# An antibody Fv against a bacterial nucleotidyl transferase domain protein

The target is a polymerase nucleotidyl transferase domain-containing protein from Bacteria.

Target sequence: MIVKLNIDKNKLDKFCKENNIKKLSFFGSILTDKFTDASDIDILVEFKKDHKPGFLGMAKMERELSEFLNIKIDLKTIEELSQHIRESIVQEAEVKYG

Starting antibody Fv (H: heavy chain, L: light chain, each numbered sequentially from its first residue): VH: EVQLVESGGGLVQPGGSLRLSCAASGFTINGRFMHWVRQAPGKGLEWVASINLIGDKTYYADSVKGRFTISADTSKNTAYLQMNSLRAEDTAVYYCARFQRTANGYSAYWGQGTLVTVSS VL: DIQMTQSPSSLSASVGDRVTITCRASQSIGVEVAWYQQKPGKAPKLLIYSATILQSGVPSRFSGSRSGTDFTLTISSLQPEDFATYYCQQIGSPPRTFGQGTKVEIK

Backbone model:
């Protein structure tokens, strides 16, 4: 399923550059018929080498991205994904930056 | 300020048709869900239809399936409910609504409603 | 389809009373329930979402709880402005079904 969420590309690009993001993708229910307006949007983020933020930095980015998109965001890194589903998620994710 | 304004209600005979409009301001409906909920006089709330503009999906209550069509025109920031083969039991105030999980909670916006009366 | 069975259909209560309204889902829906208050001639107002989370600006006398597929709205000390009709709604995947409503009337 192609995600048609209207995203200001310039603002997204600026956000990613300012936060040292190498790649940003949608995954999870937003790619499926299960997605509803009560759902969070699952976002997979990869950081430039040696630029991964700590827990508070991740939480701040999650809040900022949620406000920017005006939807609840669940921001995750590849390492946070279960090893059983990691390869499938990365393969099926819809890239929005990078 | 988020605002939803319904229009297009009125009196119609059984078997007739009406198209309701829900004009949105303060947010863009593109990439959002929009809903229609109705309430018969003196009765409870009944969910009627939803449109997921992210995935171009529509959903209907069994009571209206095959007779009603939800749609949207994102260039006019407006959702619609086309109601065909109307019956007396479709008499109700029709609300459009936007519900959205946000970072700060759950936004729930309702219009003021438009009355549809199906009567001979 | 998911059905939401709400009870009671009406109740009479005095200012200061504890009021409890229940809603049962016909299948497991997790915490995907909202509660609304509606006064005559007005659109519904959101009180509780995700079964237990109080919407901003809603008085703390309102609370929600869940036990399996049973959901409860509680008003700990009824105030004059709380006389209204209350609805639960399944807020996950469609159908976005409402309960039948509970009218809270002054005794």
């Amino acid at each position: 399923m192609i995600v048609k969420l209207n995203i200001d590309k310039n603002k997204l690009d600026k956000f990613c550059k300012e936060n040292n993001i190498k790649k940003l993708s949608f995954f999870g229910s937003i790619l499926t018929d299960k997605f509803t307006d009560a759902s969070d949007i699952d976002i997979l983020v990869e950081f430039k080498k040696d630029h991964k933020p700590g827990f508070l930095g991740m939480a701040k980015m999650e809040r900022e991205l949620s406000e920017f998109l005006n939807i609840k965001i669940d921001l995750k890194t590849i390492e946070e994904l279960s090893q059983h589903i990691r390869e499938s998620i990365v393969q099926e994710a819809e890239v929005k930056y990078g | 300020e988020v605002q939803l304004v319904e229009s297009g209600g009125g009196l119609v005979q059984p078997g007739g048709s009406l198209r309701l409009s829900c004009a949105a301001s303060g947010f863009t409906i593109n990439g959002r869900f929009m809903h229609w909920v109705r309430q018969a006089p003196g009765k409870g709330l009944e969910w009627v239809a939803s449109i997921n503009l992210i995935g171009d999906k529509t959903y209907y209550a069994d009571s209206v399936k095959g007779r009603f069509t939800i749609s949207a025109d994102t260039s006019k920031n407006t959702a619609y409910l086309q109601m065909n083969s109307l019956r007396a039991e479709d008499t109700a105030v029709y609300y459009c609504a936007r519900f959205q999980r946000t970072a700060n909670g759950y936004s729930a916006y309702w219009g003021q409603g438009t009355l549809v009366t199906v009567s001979s | 389809d998911i059905q939401m069975t709400q009870s009671p259909s009406s109740l009479s209560a005095s200012v200061g009373d504890r009021v409890t309204i229940t809603c049962r889902a016909s299948q497991s829906i997790g915490v995907e329930v909202a509660w609304y208050q509606q006064k005559p001639g007005k659109a519904p107002k959101l009180l509780i979402y995700s079964a237990t989370i109080l919407q901003s600006g809603v008085p703390s006398r309102f609370s929600g709880s869940r036990s399996g597929t049973d959901f409860t709205l509680t008003i700990s000390s009824l105030q004059p402005e709380d006389f209204a009709t209350y609805y639960c709604q399944q807020i996950g995947s469609p159908p976005r079904t409402f309960g039948q409503g509970t009218k809270v009337e002054i005794k």

The structures, contacts and rankings below all come from computational prediction, not measurement, and real binding may differ.

1. The first design carried H:F33K, in CDR-H1. It ranked lower than the parent sequence, here the starting Fv, which was kept. H:F33 had lain against the target's F35, T36 and D37, and the model could not place H:K33 reliably. Lysine is flexible and charged where phenylalanine was flat and nonpolar, so the loss of aromatic contact with F35 probably outweighed any attraction to D37.

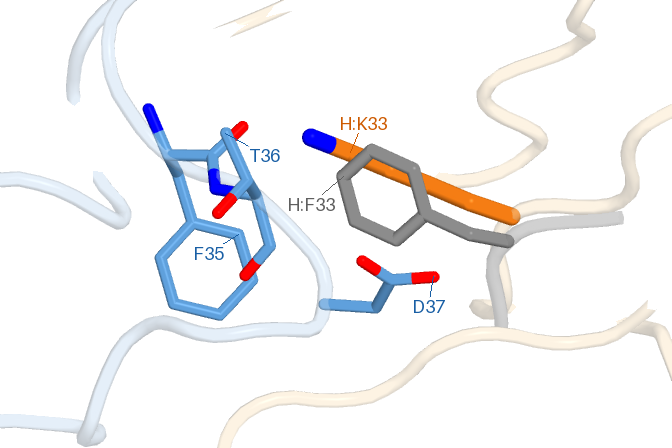
H:F33K laid onto the earlier design's pose, with the old side chain gray, the new one orange and the target's F35, T36 and D37 blue. Each close-up shows one of several predicted models, with close polar atoms joined by dashes; the text goes by what most predictions agree on, which may be fewer bonds.

2. H:Q100K changed a residue in CDR-H3, and this design also ranked lower, leaving the parent sequence as it was. H:Q100 had rested against the target's I71. The replacement had no dependable position in the model. A likely reason is that lysine's charge gains nothing from the nonpolar side chain of I71, whereas glutamine is polar but neutral.

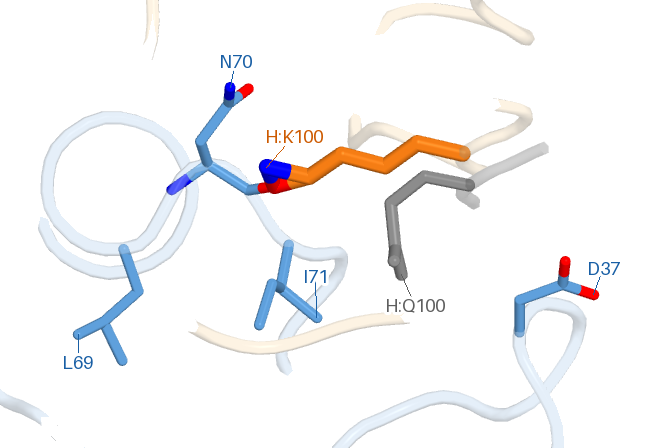
H:Q100K near the target's D37, L69, N70 and I71.

3. In the next design, H:R101P altered the middle of CDR-H3. The result ranked lower, and the parent sequence stayed in place. The backbone of H:R101 had been hydrogen-bonded to the backbones of D37 and K72 on the target, while its side chain lay along A38 and K72. No trustworthy placement emerged for H:P101. Proline has a rigid ring and a reduced capacity for backbone hydrogen bonding, which probably suits this paired stretch poorly.

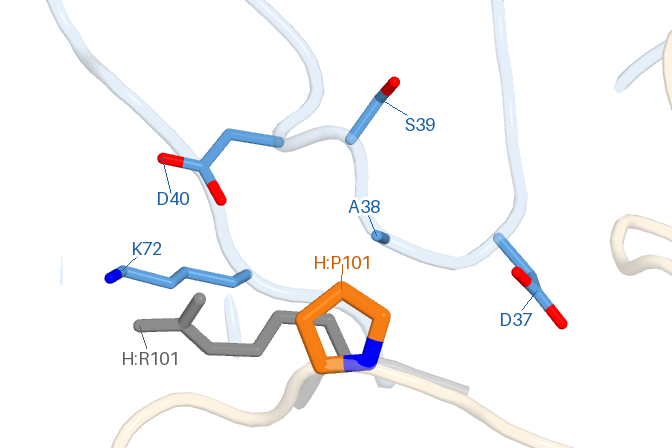
H:R101P beside the target's D37, A38, S39, D40 and K72.

4. L:I91A shortened a side chain in CDR-L3. This design ranked higher and became the new parent sequence. L:I91 had made only slight contact with the target's T36, D37 and A38; in its place, the backbone of L:A91 hydrogen-bonded to T36. Elsewhere, H:T28 met N6, L:E32 met A38 and L:P94 met T36, while H:Y106 lost its contact with A38. The smaller side chain may have let the light chain settle closer to the target.

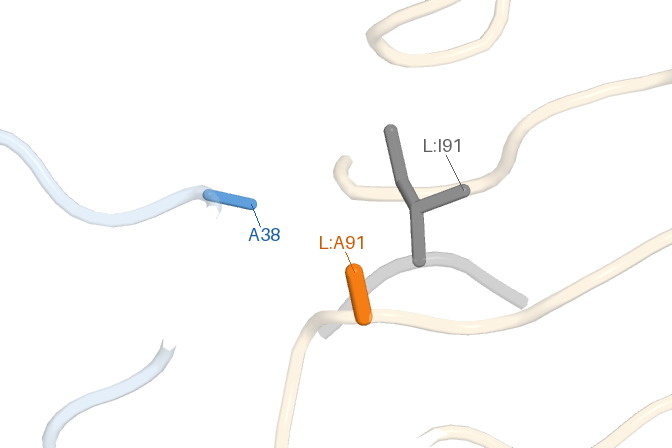
L:I91A facing the target's A38.

5. Four mutations came together here: H:I54V/H:G55R in CDR-H2, L:G30D in CDR-L1 and L:S93N in CDR-L3. The design ranked higher than its parent sequence, and all four were carried forward. H:V54 kept the backbone pairing with the target's K4 and the contacts with I30 and F35. H:G55 had touched nothing steadily, whereas the side chain of H:R55 reached the backbones of L31 and T32 and formed a salt bridge with D33. L:D30 had no steady target contact, and L:N93 only grazed K34 and T36. Some light-chain contacts with T36 disappeared, including the backbone hydrogen bond from L:A91. The opposite charges of H:R55 and D33 offer a plausible reason for the gain, but this design cannot separate the four contributions.

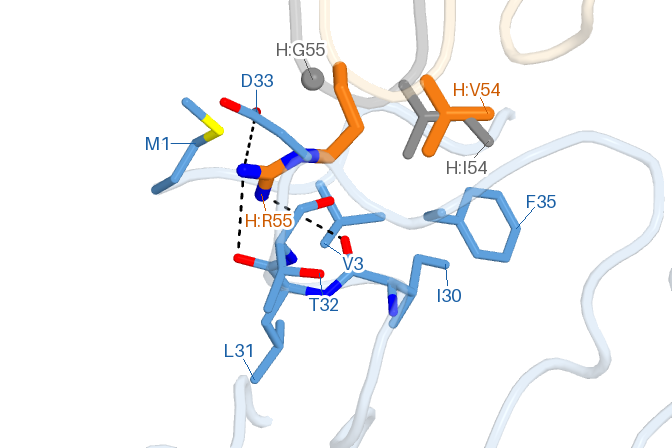
H:I54V and H:G55R near the target's M1, V3, I30, L31, T32, D33 and F35.

6. L:G92L placed a larger side chain in CDR-L3. The design ranked lower than the parent sequence, which was retained. L:G92 had touched T36 lightly; L:L92 did the same and added a faint contact with the target's A38. Across the interface, H:Q100 lost its contact with I71. Leucine's bulk may have disturbed the loop, though the contacts give no clear explanation.

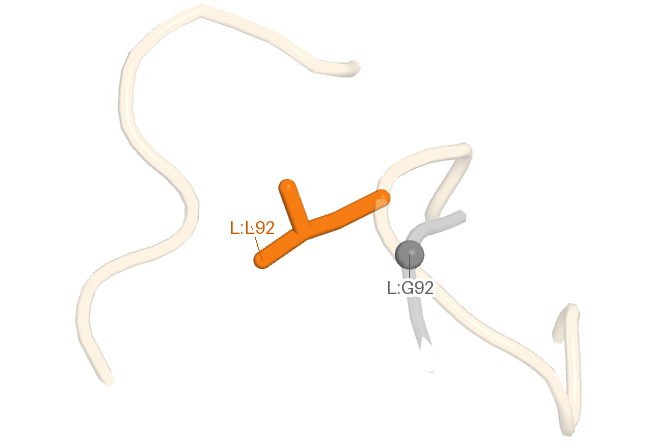
L:G92L in its surroundings on the binder, with no target residue near enough to be drawn.

7. H:G31T/H:R32Y/H:R101W/L:A91E spread four mutations over CDR-H1, CDR-H3 and CDR-L3. Together they ranked far lower, and none was kept. Before the change, the side chain of H:R32 had hydrogen-bonded to the backbone of L69 and lain against I71. H:R101 had combined backbone bonds to D37 and K72 with a salt bridge to D40, despite the like charge of K72 nearby. H:G31 and L:A91 had made only light contacts. None of the four new residues was placed with confidence. Losing two positive charges beside an acidic patch is a possible cause, but the fault cannot be assigned to any single mutation.

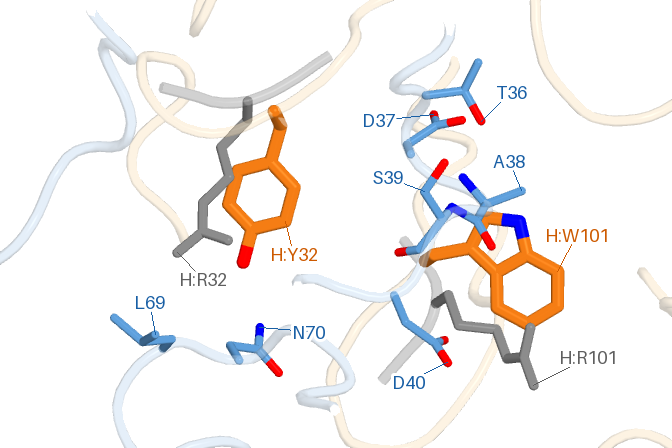
H:R101W and H:R32Y laid onto the earlier design's pose, with the target's T36, D37, A38, S39, D40, L69 and N70.

8. H:G31T was then made alone, in CDR-H1. It ranked lower than the parent sequence, which remained unchanged, though the drop was smaller than for the previous group. H:G31 had brushed K4, L5 and N6 on the target; H:T31 touched only L5. Its neighbor H:R32 swung from L69 and I71 to F35 and the backbone of S39, and H:Q100 lost a hydrogen bond to the backbone of D37. Threonine's added bulk probably shifted the loop.

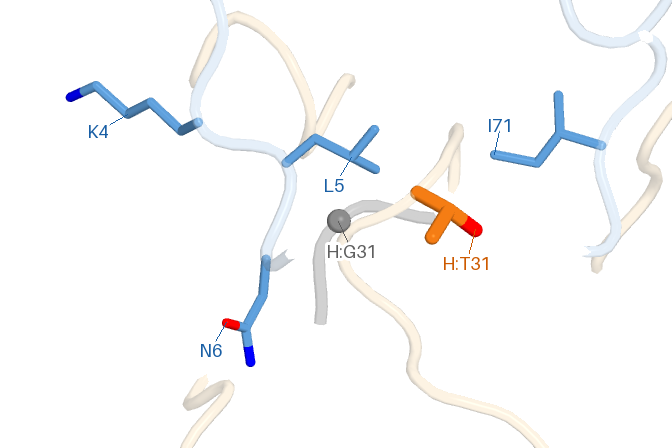
H:G31T near the target's K4, L5, N6 and I71.

9. H:F33M returned to the CDR-H1 position that faces F35, T36 and D37. This design ranked far lower, so phenylalanine stayed. Methionine is nonpolar, as phenylalanine is, yet the model found no secure placement for it. Because lysine also ranked lower here, the aromatic ring itself, rather than simple greasiness, seems to be what this site favors.

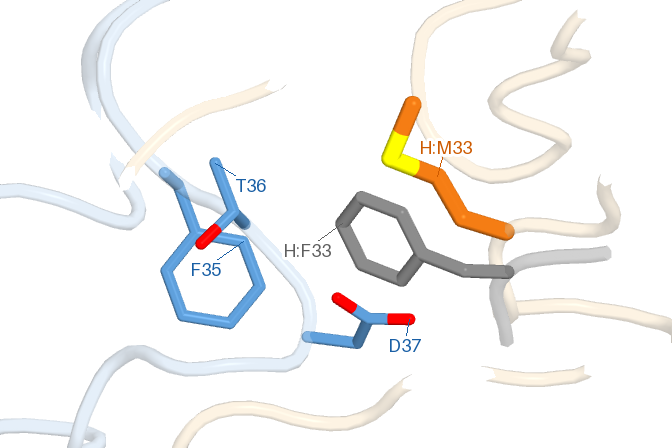
H:F33M laid onto the earlier design's pose, with the target's F35, T36 and D37.

10. H:T102W exchanged a small CDR-H3 residue for a very large one. The ranking fell far below that of the parent sequence, and the mutation was dropped. H:T102 had sat against the target's N70, a polar loop residue. The position of H:W102 was left unresolved. The likeliest reason is size: tryptophan needs much more room than threonine had occupied.

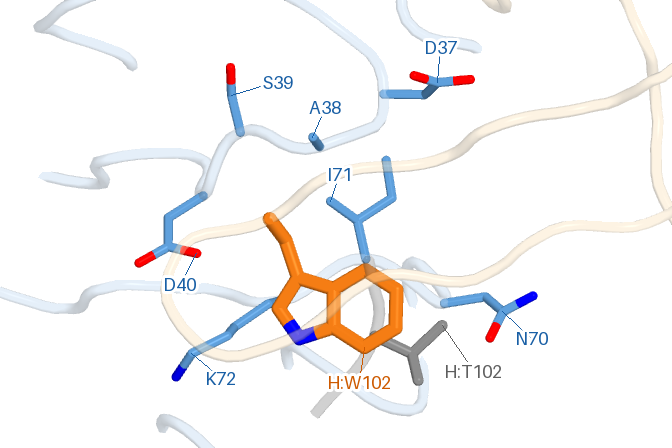
H:T102W laid onto the earlier design's pose, with the target's D37, A38, S39, D40, N70, I71 and K72.

11. H:F99N replaced an aromatic residue near the start of CDR-H3. The design ranked far lower, and the parent sequence was kept. H:F99 had only skimmed the target's D37, so the lost contact seems too small to account for the fall. H:N99 could not be placed reliably. Phenylalanine may matter more for supporting the binder's own loop, a role that small, polar asparagine would fill poorly.

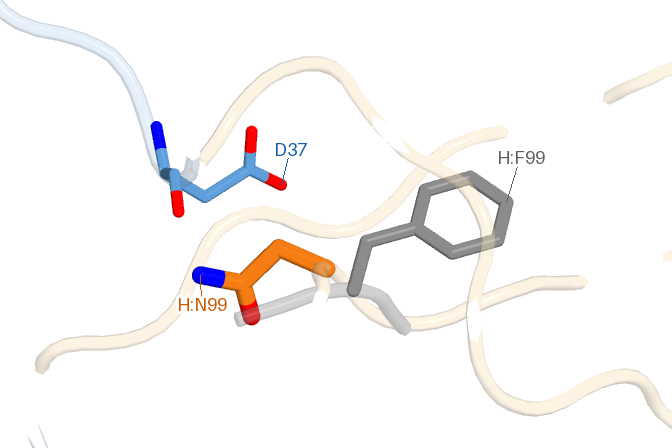
H:F99N laid onto the earlier design's pose, with the target's D37.

12. H:K57D reversed a charge in CDR-H2. This design ranked lower, and lysine was retained. H:K57 had formed a salt bridge with the target's D33; H:D57 had no steady contact, and H:R55 lost its own salt bridge to the same residue. Two negative charges near each other repel, which fits the loss.

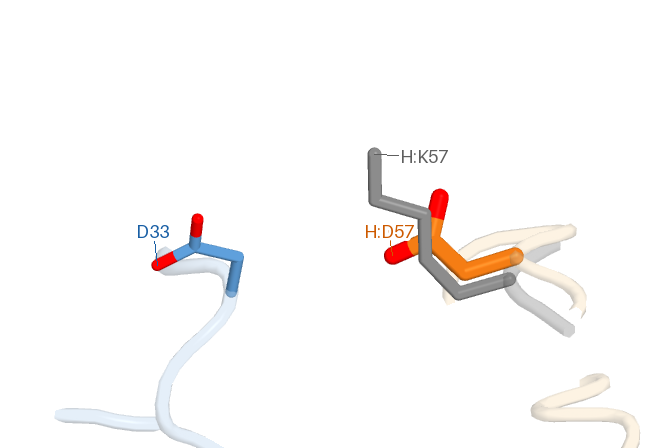
H:K57D near the target's D33.

13. L:P95H altered CDR-L3. The design ranked far higher than its parent sequence and replaced it. Neither L:P95 nor L:H95 had a steady contact with the target, so the benefit was not direct. Other residues moved: H:V54 reached L5, H:A103 met S66 and L:P94 met T36, while H:Q100 gave up I71. A change in loop shape on losing proline's rigid ring is possible, but the contacts do not establish it.

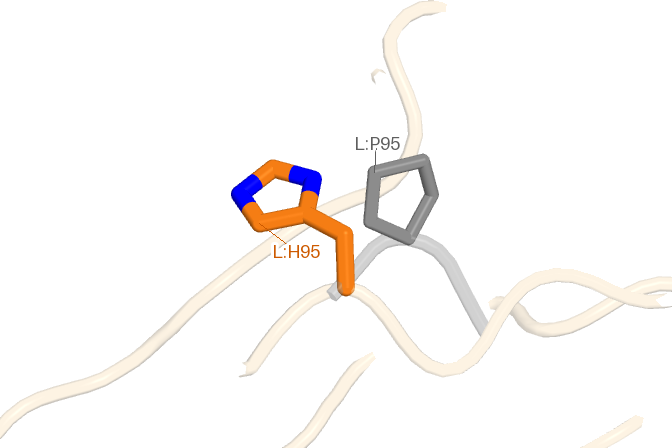
L:P95H within the binder, with no target residue near enough to be drawn.

14. H:R32G removed a whole side chain from CDR-H1. It ranked far lower, leaving the parent sequence intact. The side chain of H:R32 had hydrogen-bonded to the backbones of the target's L5 and L69 and lain against I71. Glycine has no side chain with which to do any of this, and the model did not place it confidently.

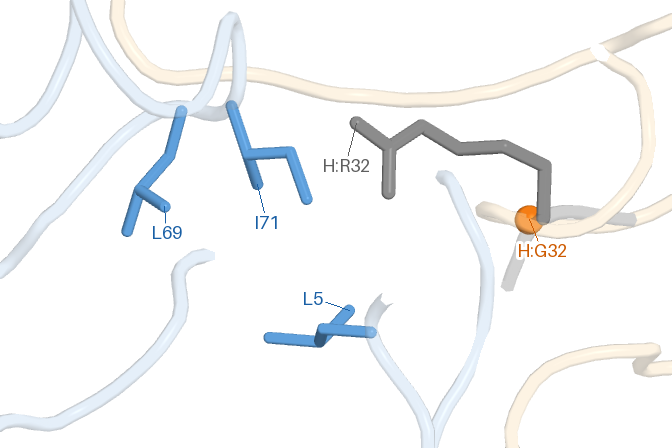
H:R32G laid onto the earlier design's pose, with the target's L5, L69 and I71.

15. H:R55N shortened the CDR-H2 arginine introduced earlier. The design ranked far lower, and arginine was kept. H:R55 had touched I2, L31 and T32, hydrogen-bonded through its side chain to the backbones of I30, L31 and T32, and formed a salt bridge with D33. H:N55 held no steady contact, and H:V54 exchanged L5 and F35 for V3. Asparagine is shorter and uncharged, so it probably could not replace that reach or the ionic attraction.

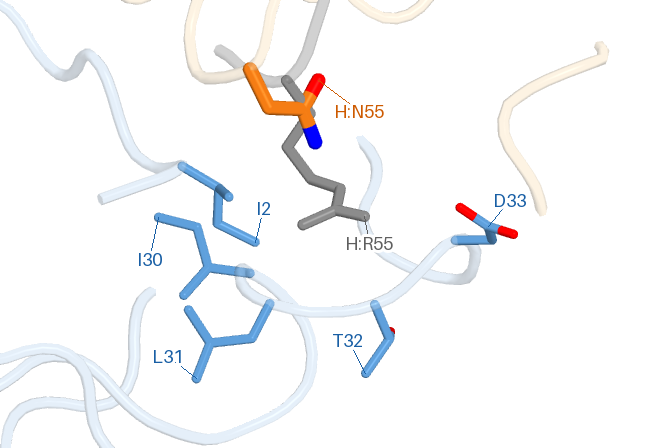
H:R55N beside the target's I2, I30, L31, T32 and D33.

16. H:F99Q tested a longer polar residue at the CDR-H3 position that skims D37. It too ranked far lower, and phenylalanine stayed. H:Q99 kept the same slight contact with D37, but H:N30 lost N6 and H:Q100 lost its hydrogen bond to the backbone of D37. With asparagine also far lower, a nonpolar aromatic seems to be needed here, probably more for the loop than for the target.

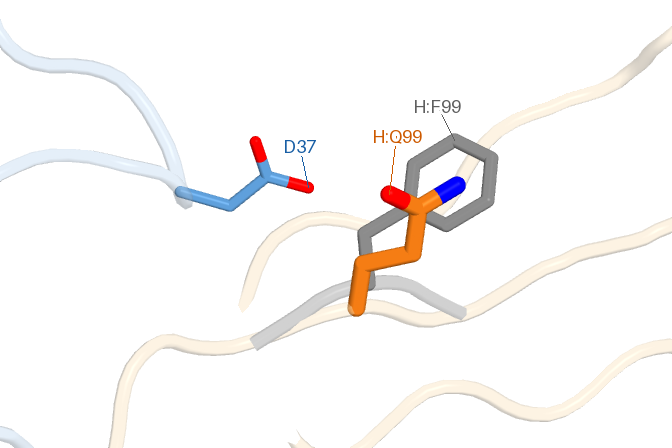
H:F99Q near the target's D37.

17. H:L53D put a negative charge into CDR-H2. The design ranked far lower than the parent sequence, which was unchanged. H:L53 had made slight contact with K4 on the target, and H:D53 had no settled position. Opposite charge might have been expected to help beside K4, so the contacts do not explain the result; leucine's nonpolar character may matter within the binder itself.

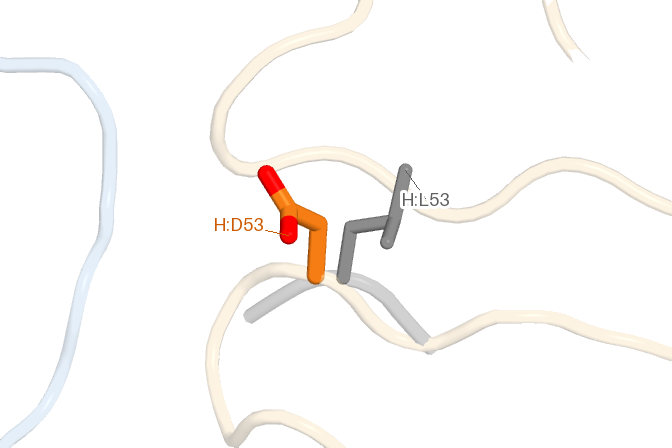
H:L53D on the binder, with no target residue near enough to be drawn.

18. H:R55W tried a large aromatic at the CDR-H2 arginine. It ranked far lower, and the mutation was not kept. H:W55 did lie against M1, I30 and L31 and hydrogen-bonded through its side chain to the backbone of I30, but the salt bridge with D33 and the contacts with I2 and T32 were gone. H:V54 also lost F35. Tryptophan is uncharged, so added surface apparently did not repay the lost charge pairing.

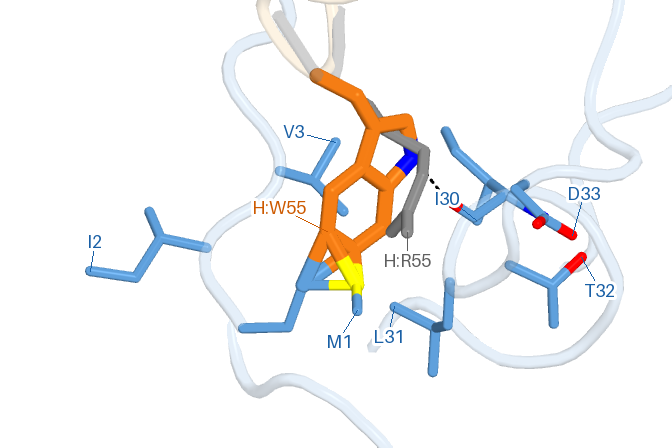
H:R55W near the target's M1, I2, V3, I30, L31, T32 and D33.

The best design combined L:I91A, H:I54V/H:G55R/L:G30D/L:S93N and L:P95H. It ranked far higher than the starting Fv, with moderate confidence in its predicted interface.

Final antibody Fv: VH: EVQLVESGGGLVQPGGSLRLSCAASGFTINGRFMHWVRQAPGKGLEWVASINLVRDKTYYADSVKGRFTISADTSKNTAYLQMNSLRAEDTAVYYCARFQRTANGYSAYWGQGTLVTVSS VL: DIQMTQSPSSLSASVGDRVTITCRASQSIDVEVAWYQQKPGKAPKLLIYSATILQSGVPSRFSGSRSGTDFTLTISSLQPEDFATYYCQQAGNPHRTFGQGTKVEIK

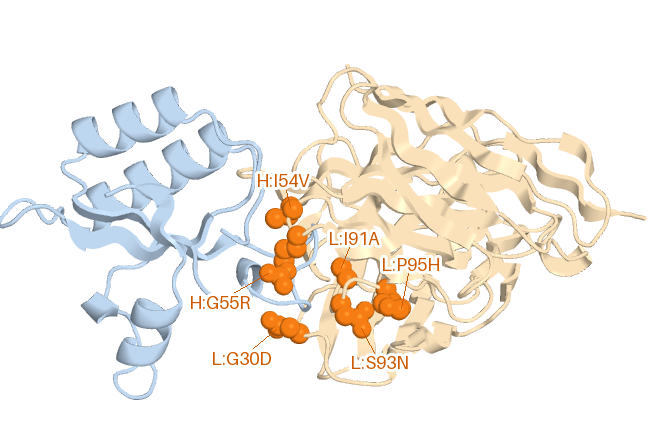
The whole final complex, with the target pale blue, the binder pale orange and the side chains that differ from the start shown as orange spheres.

What this target wants from a binder, as far as the predictions show, is mostly a heavy chain that matches its exposed charges and backbone. At H:55 they favor arginine, long and positive, to pair with D33 and reach the backbones of I30, L31 and T32; asparagine and tryptophan both ranked far lower. H:K57 supports the same acidic residue, and a negative charge there is best avoided.

In CDR-H1, the predictions favor phenylalanine at H:33 against F35, T36 and D37, arginine at H:32 for the backbones of L5 and L69, and glycine at H:31. In CDR-H3, H:R101 pairs with D37 and K72 through its backbone and with D40 through its side chain; proline ranked lower there, while tryptophan was tried only within a group. Neutral glutamine is preferred to lysine at H:100, small threonine to tryptophan at H:102, and phenylalanine to either polar replacement at H:99. H:L53 is better left nonpolar than made acidic.

The light chain appears to need compactness near T36 and A38: alanine at L:91 and glycine at L:92 did better than the bulkier residues tried alone. Histidine at L:95 is favored for reasons the contacts leave open. The separate values of H:I54V, L:G30D and L:S93N remain unknown. H:H35 and L:R96, both predicted to engage D37, and H:D56, predicted to pair with K4, were never varied; keeping them is prudent, but untested.